The target is ribonuclease VapC.

Target sequence: MTPARFLVDTSAVVRLLRDPDVRARWQPQITAGVMGMCPITELELLHSARSKADREEWLELLSATFTWIAMPDRVFSRATEVQAAMTARGTHRSAGAVDLLLAATAELSGLALVHYDHDFDEVIKVTSQPAVWVAAPGSIA

Starting minibinder: MIEFRPDMTPEEFQAYVEDAEERHGGRAAWLIEGKFARVTREHEDEGLSYERLAELFAEEYFQ

Modelled complex:
């Protein structure tokens, strides 16, 4: 089993859902088993489930596509440190608690964050952690 | 409607996936792709042909 190299955000999952060209771009990574998902993103996606059956379909898709990533013990303290550093720059309102926890999970686990959300721009300026756009911003027609 | 066949070429499989997206939405299409990816991953060290992977996919998901 190949270890995960990427951690996806909810915004990236939404783009993968909506755009078959984006799915095709990432298919080699999905097939290789290097796409990770952590519990906070799973909770966000499942929050929108319309029924038990809809939730079960989501769970089947996520387990087929992503490798499960535990959130590290230090995730909350690291997210707090990052928010403080962002506050010192005046940019802390750019990213919410969920964004901070996901970014900290990726950083502490050594995974590149995959997203489609400008909210991460200010986080990355503070942490310098690896991050990639799932698709180029503004590229979705 | 395009039905899955274990002897599909990769191009025919892509058309199958596109038909599923048109009829049932992006999640249905993605699930087909993800299930095939899982079969591929489970057998990555076996040197299997695309055709053999398609047969295994069919055995697991179309019984």
């Amino acid at each position: 089993m190949t270890p995960a190299r990427f951690l996806v955000d909810t915004s990236a999952v939404v783009r993968l859902l909506r755009d078959p060209d984006v799915r095709a771009r990432w298919q080699p990574q999905i097939t290789a088993g290097v796409m990770g998902m952590c519990p906070i993103t799973e909770l966000e996606l499942l929050h929108s489930a319309r029924s038990k059956a809809d939730r079960e379909e989501w769970l089947e898709l996520l387990s087929a596509t992503f490798t499960w990533i535990a959130m590290p013990d230090r995730v909350f303290s690291r997210a707090t440190e990052v928010q403080a550093a962002m506050t010192a720059r005046g940019t802390h309102r750019s990213a919410g608690a969920v964004d901070l926890l996901l970014a900290a999970t990726a950083e502490l686990s050594g995974l590149a964050l995959v997203h489609y959300d400008h909210d991460f721009d200010e986080v990355i300026k503070v942490t310098s952690q690896p991050a990639v756009w799932v698709a180029a911003p503004g590229s979705i027609a | 409607m395009i039905e899955f066949r274990p002897d599909m070429t990769p191009e025919e499989f892509q058309a199958y996936v596109e038909d599923a997206e048109e009829r049932h939405g992006g999640r249905a299409a993605w699930l087909i792709e993800g299930k095939f990816a899982r079969v591929t991953r489970e057998h990555e060290d076996e040197g299997l042909s695309y055709e053999r992977l398609a047969e295994l996919f069919a055995e697991e998901y179309f019984q």

Nothing here is measured: all structures and outcomes are computed predictions.

## Trial 1: position 33

Binder E33 forms a salt bridge with target R23. What does E to R at position 33 do?

Predicted affinity falls sharply, and no reliable binding pose emerges. The mutation probably turns an attraction into repulsion between two arginines.

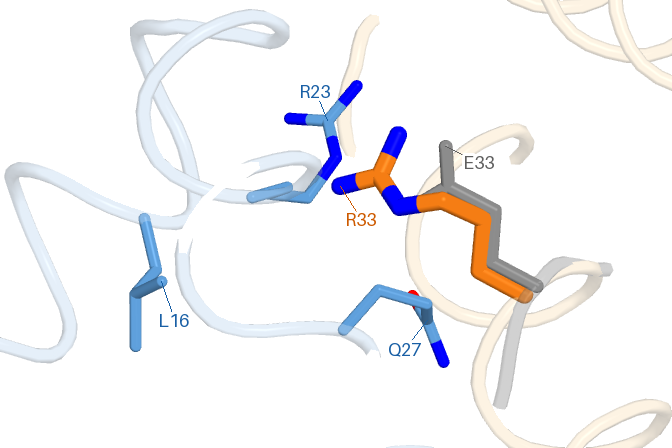
E to R at position 33, overlaid on the earlier pose near target L16, R23 and Q27, with the old side chain gray, the new one orange and target residues blue. Throughout, dashed lines are the polar contacts of just the one model drawn; the text follows the consensus of the predictions, so the two can differ.

## Trial 2: positions 31 and 35

Binder L31 rests against target E60 and L61, while binder K35 pairs with that glutamate. How do L to F at position 31 and K to R at position 35 fare?

Together they lower predicted affinity and leave the pose uncertain. Arginine keeps the charge, so crowding by the phenyl ring is plausible, but neither mutation is tested alone.

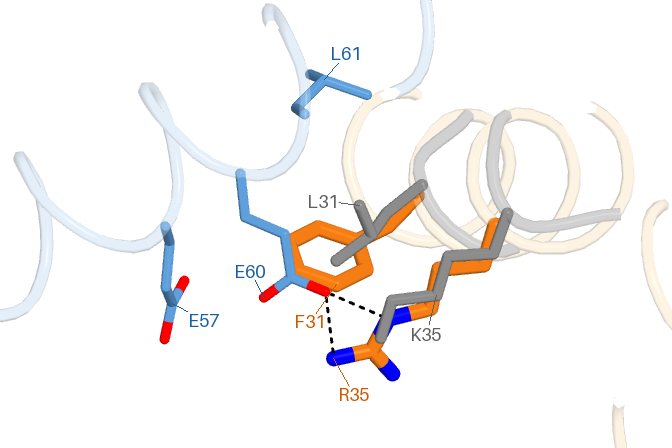
L to F at position 31 and K to R at position 35, with target E57, E60 and L61.

## Trial 3: position 37

Binder A37 sits against target T31. What follows from A to Q at position 37?

Predicted affinity falls steeply, with no dependable pose. A longer polar side chain may fit poorly where a methyl group meets the target.

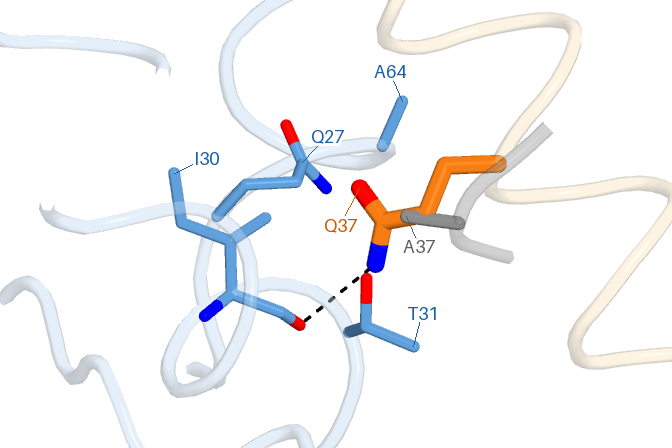
A to Q at position 37, with target Q27, I30, T31 and A64.

## Trial 4: position 27

Binder R27 lies along target L17, E57, W58 and L61 and forms salt bridges with D54 and E57, though target R50 is close. What about R to V at position 27?

The fall in predicted affinity is large, and the binder cannot be placed with confidence. Valine presumably lacks both the reach to cover this surface and the charge to pair with its acids.

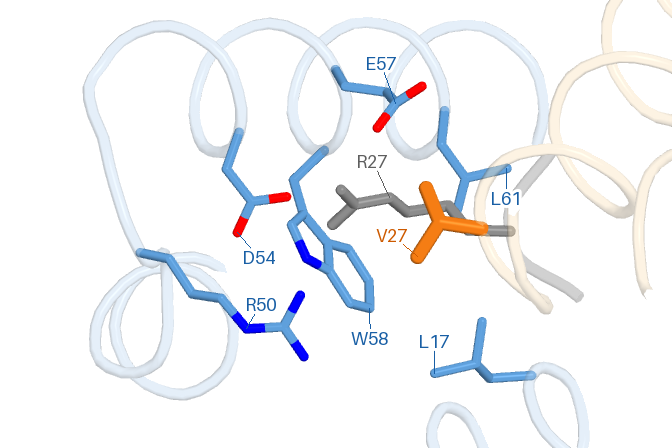
R to V at position 27, with target L17, R50, D54, E57, W58 and L61.

## Trial 5: position 30

Binder W30 nestles among target V13, L16, L17, R23, L61, T65 and F66. What is the effect of W to K at position 30?

Predicted affinity falls a long way, and no convincing pose remains. Lysine would put a charge into a mostly hydrophobic pocket, beside the positive target R23.

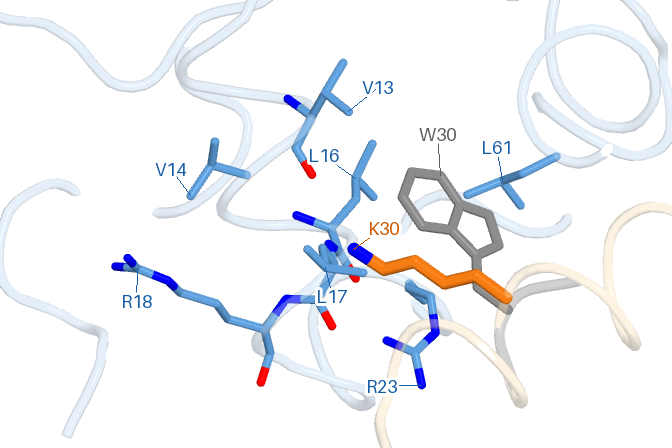
W to K at position 30, overlaid on the earlier pose near target V13, L16, L17, R23 and L61.

## Trial 6: position 34

Binder G34 only grazes target A64 and T65. How does G to S at position 34 compare?

Predicted affinity rises, making this the current lead. S34 packs against both residues and hydrogen-bonds to T65, probably filling a small gap. That seems to outweigh losing a hydrogen bond from binder R38 to target S63 and contact between binder R41 and target A32.

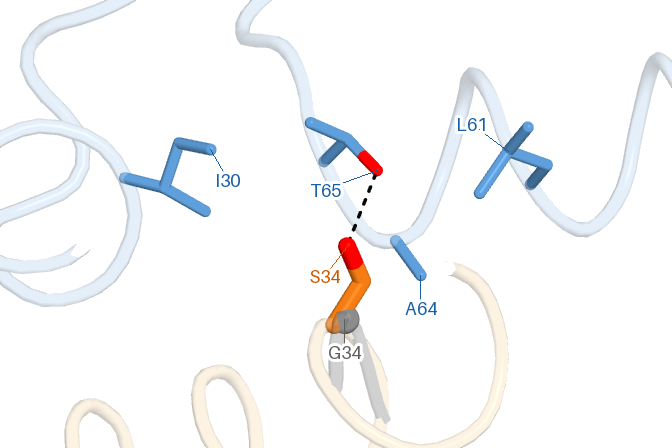
G to S at position 34, with target I30, L61, A64 and T65.

## Trial 7: position 38

In the current lead, R38 leans on target A64. What does R to Y at position 38 bring?

Predicted affinity falls. Y38 makes no lasting contact with the target, perhaps because a rigid ring cannot follow the surface as arginine does.

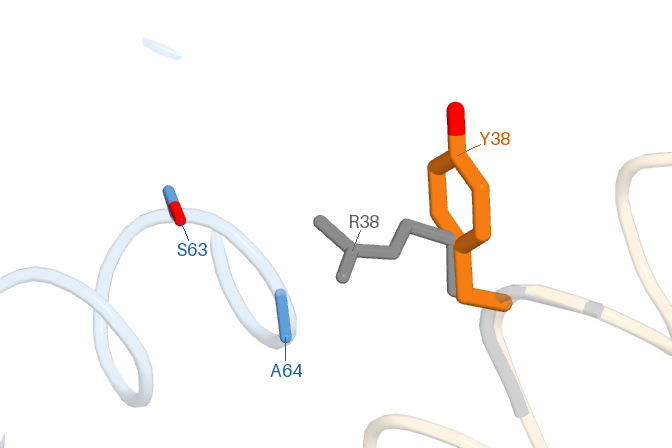
R to Y at position 38, with target S63 and A64.

## Trial 8: position 27

Binder R27 still covers target L17, W58 and L61 and pairs with D54 and E57. How does R to Y at position 27 fare?

Predicted affinity falls heavily. Y27 keeps the packing and hydrogen-bonds to the backbone of target E57, but the salt bridges vanish, and binder R38 leaves target A64. Together with the valine result, this suggests that the charge matters.

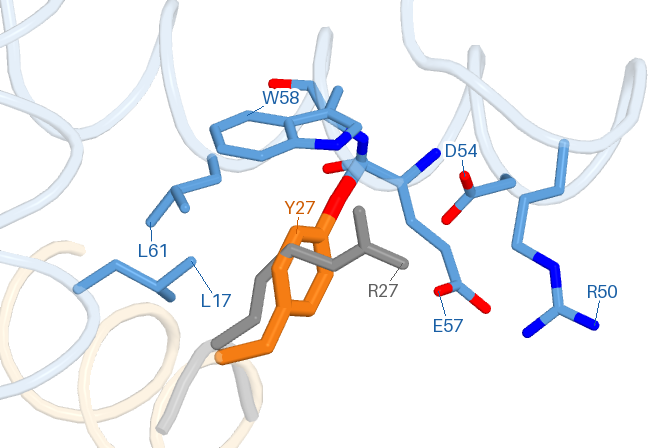
R to Y at position 27, with target L17, D54, E57, W58 and L61.

## Trial 9: position 26

Binder G26 hardly meets target L17 and R23. What comes of G to M at position 26?

Predicted affinity is about unchanged, so the current lead stays. M26 packs against target L17 and R18, and binder R27 gains packing with target E57. These gains may be offset as binder E21 loses its salt bridge to target R23 and binder K35 its packing on target E60.

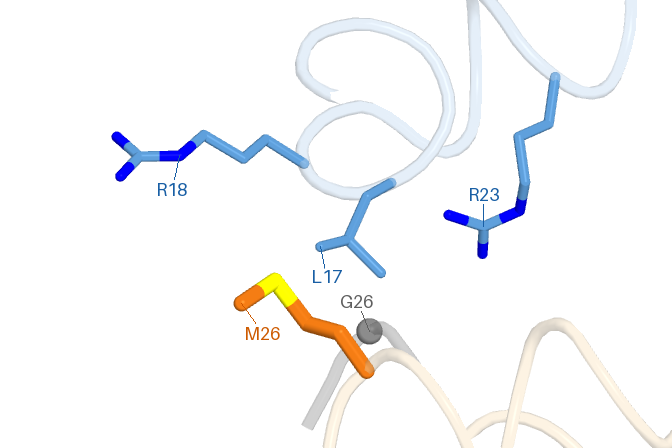
G to M at position 26, with target L17, R18 and R23.

## Trial 10: positions 30 and 44

Binder W30 occupies the hydrophobic pocket, while binder E44, in a loop, has no stable target contact. What do W to F at position 30 and E to R at position 44 do?

Predicted affinity rises, and both mutations join the current lead. F30 stays in the pocket, giving up target V13 and F66 but reaching I30, while R44 hydrogen-bonds to target T2. Either a better ring fit or the added bond could be responsible.

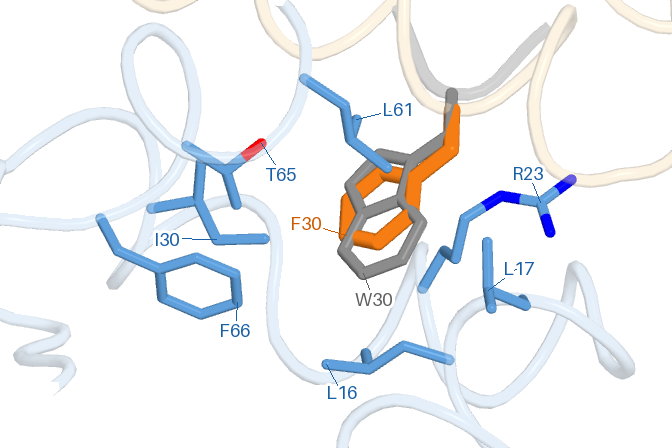
W to F at position 30, with target L16, L17, R23, I30, L61, T65 and F66.

## Trial 11: positions 31 and 33

Binder L31 touches target E60 and L61, and binder E33 pairs with target R23. What happens with L to V at position 31 and E to D at position 33?

A large fall in predicted affinity follows, with no trustworthy pose. Both side chains keep their chemical character but get shorter, so one or both may no longer reach their partners.

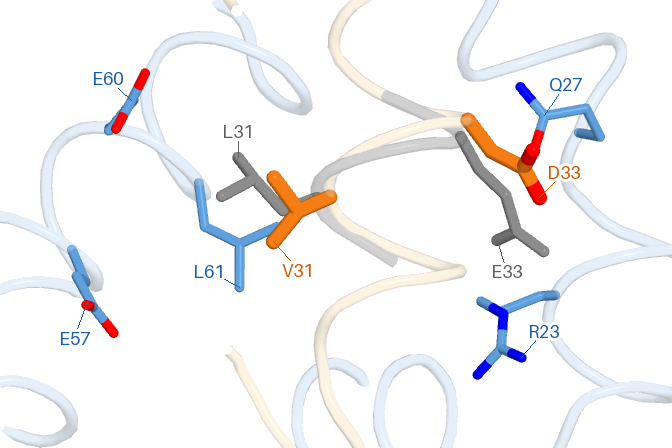
L to V at position 31 and E to D at position 33, with target R23, E60 and L61.

## Trial 12: positions 24, 54 and 60

Binder H24, A54 and E60 make no steady contact with the target. What about H to E at position 24, A to L at position 54 and E to R at position 60?

Predicted affinity rises, and this variant becomes the current lead. None of the new residues settles against the target either, so contacts do not explain the gain. An effect on the binder's own fold is possible.

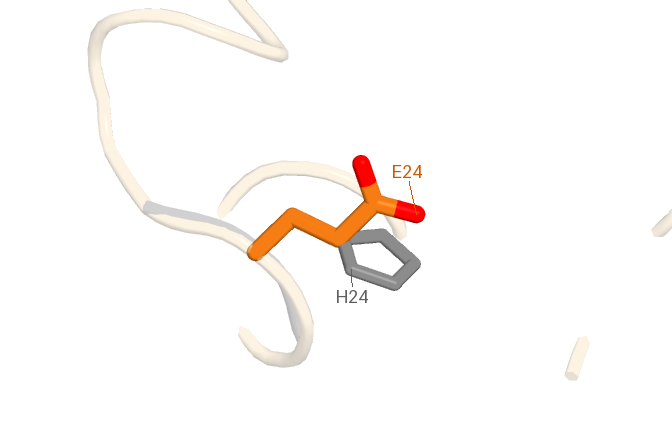
H to E at position 24, with no target residue near enough to draw.

## Trial 13: positions 29, 30 and 31

Binder A29 brushes target R23, binder F30 fills the pocket, and binder L31 meets target E60 and L61. How do A to K at position 29, F to H at position 30 and L to E at position 31 fare?

Predicted affinity falls sharply, leaving no credible pose. The mutations make a hydrophobic patch polar and could bring like charges near target R23 and E60; any of these might contribute.

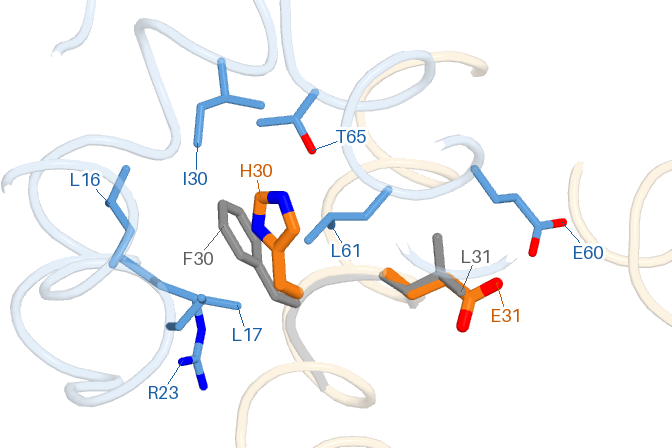
F to H at position 30 and L to E at position 31, overlaid on the earlier pose near target L16, L17, R23, E60 and L61.

## Trial 14: positions 21 and 41

Binder E21 touches target P20 and pairs with R23. Binder R41 lies over target T31, A32 and G33, hydrogen-bonding to the backbone of I30 and A64. What follows from E to L at position 21 and R to Y at position 41?

Predicted affinity falls steeply. L21 only skims its neighbors, and Y41 keeps the packing without the hydrogen bonds. Binder R38 and R44 also lose contacts, so the cost probably reflects a weakened polar network.

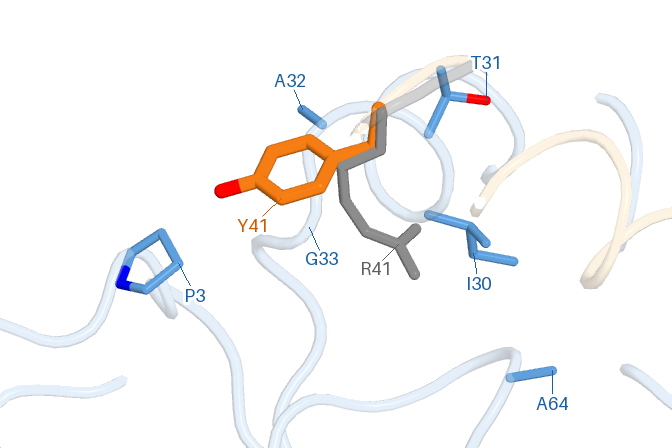
R to Y at position 41, with target I30, T31, A32, G33 and A64.

## Trial 15: positions 27, 38 and 41

Binder R27 pairs with target D54 and E57, binder R38 hydrogen-bonds to target S63, and binder R41 to the target backbone. What do R to Q at position 27, R to E at position 38 and R to E at position 41 do?

Predicted affinity falls far, and the pose becomes unreliable. Glutamine cannot form salt bridges, and glutamate cannot donate hydrogen bonds to backbone carbonyls, though the individual costs are unknown.

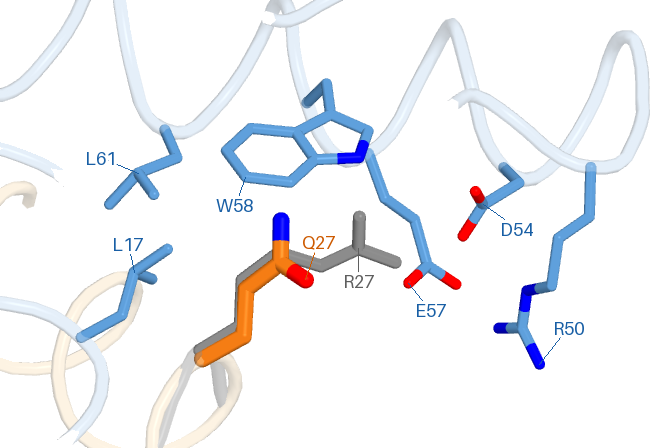
R to Q at position 27, overlaid on the earlier pose near target L17, D54, E57, W58 and L61.

## Trial 16: position 37

Binder A37 still rests on target T31. How does A to H at position 37 compare?

Predicted affinity falls, even though H37 packs against target Q27, I30 and T31 and hydrogen-bonds to T31. Binder R44 loses its bond to the backbone of target A32. As with glutamine, extra bulk may disturb the fit.

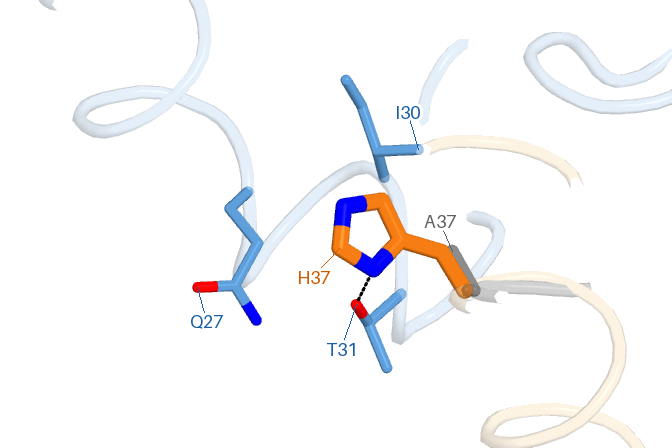
A to H at position 37, with target Q27, I30 and T31.

## Trial 17: positions 41 and 44

Binder R41 bonds to the backbone of target I30 and A64, and binder R44 to target T2 and the A32 backbone. What comes of R to A at position 41 and R to Q at position 44?

The result is a large fall in predicted affinity. A41 scarcely reaches target T31, Q44 has no lasting contact, and binder F30 slips off target L17. Binder R38 trades a bond with target S63 for one with the A64 backbone, apparently too little to replace the arginines.

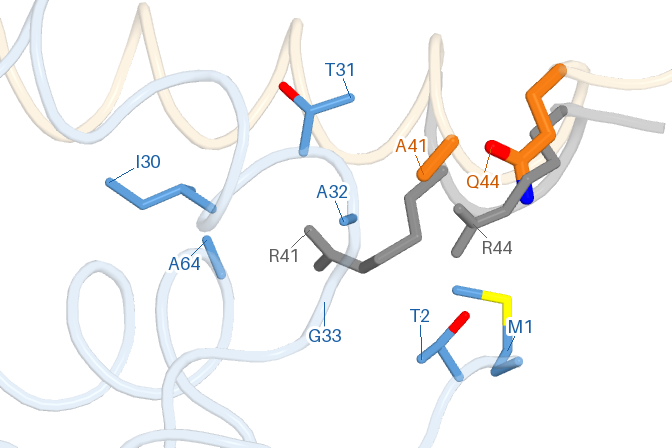
R to A at position 41 and R to Q at position 44, with target T2, I30, T31, A32 and A64.

## Trial 18: positions 21, 26 and 27

Binder E21 pairs with target R23, binder G26 grazes target L17 and R23, and binder R27 pairs with target D54 and E57. What about E to D at position 21, G to P at position 26 and R to Y at position 27?

Predicted affinity falls heavily. D21 and P26 make no steady contact, Y27 retains only target L17, and binder F30 loses target I30. Tyrosine is already costly alone, and proline may also distort the helix.

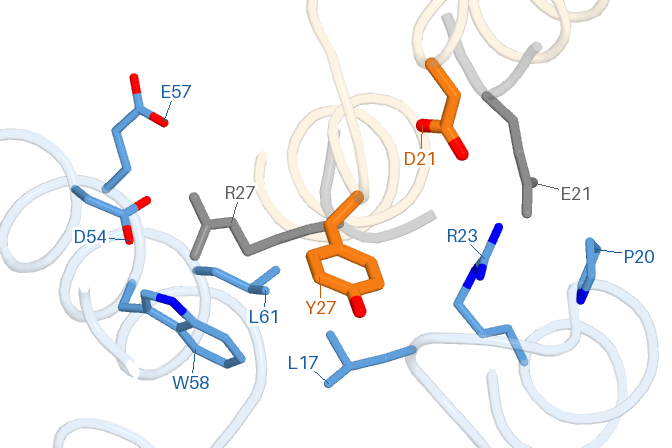
R to Y at position 27 and E to D at position 21, with target L17, P20, R23, D54 and E57.

## Trial 19: positions 30 and 34

Binder F30 sits in the pocket, and binder S34 touches target A64 and hydrogen-bonds to T65. How do F to R at position 30 and S to G at position 34 fare?

Predicted affinity falls sharply. R30 touches only target L17 and the like-charged R23, while G34 loses the hydrogen bond. Binder E21 also lets go of target P20 and R23, and binder R27 of target L17. Both mutations probably contribute, given trials 5 and 6.

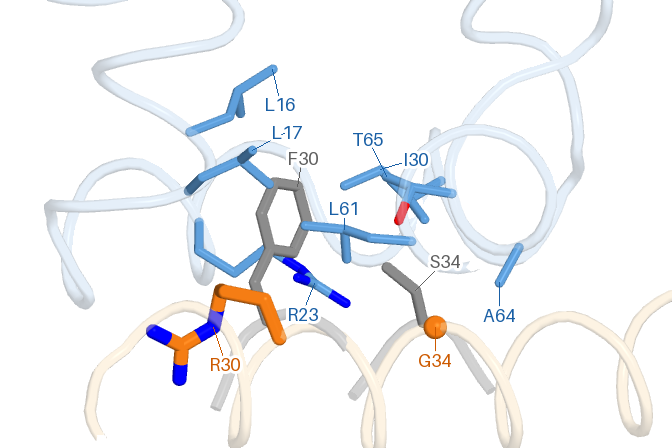
F to R at position 30 and S to G at position 34, with target L16, L17, R23, L61, A64 and T65.

## What the target wants

The best design comes from trial 12 and carries E24, F30, S34, R44, L54 and R60. Its predicted affinity is far above that of the start, and its interface is modelled with confidence.

Final sequence: MIEFRPDMTPEEFQAYVEDAEEREGGRAAFLIESKFARVTREHRDEGLSYERLLELFAERYFQ

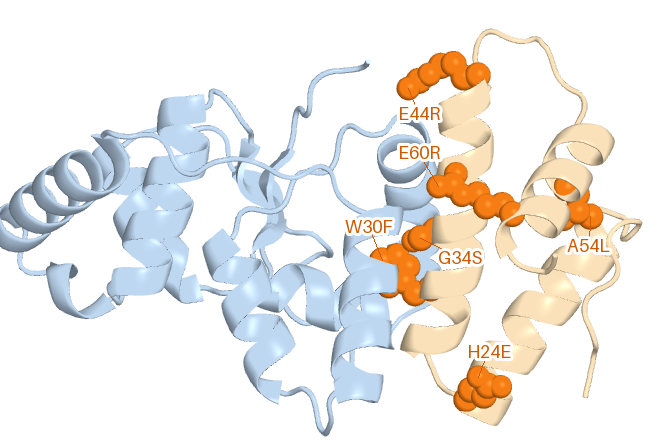
The final complex, with the target pale blue, the binder pale orange and side chains that differ from the start as orange spheres.

The predictions favor an interface carried mainly by the binder's second helix. At its center, position 30 takes a hydrophobic aromatic, F or W, against target L16, L17 and L61. Beside it, binder L31 covers target L61, S34 hydrogen-bonds to target T65, and position 37 does best as a small alanine.

Around this core, the predictions favor long, charged binder side chains: R27 for target D54 and E57, E21 and E33 for target R23, and K35 for target E60. Binder R38, R41 and R44 supply hydrogen bonds to target S63, T2 and exposed backbone. Support for positions 21, 31, 35, 41 and 44 comes only from combined mutations.

The changes to avoid are a positive charge at position 30 or 33, loss of the arginines, shorter side chains in the salt bridges, and bulk at position 37. Added contacts need not raise predicted affinity when existing polar bonds are lost along the way.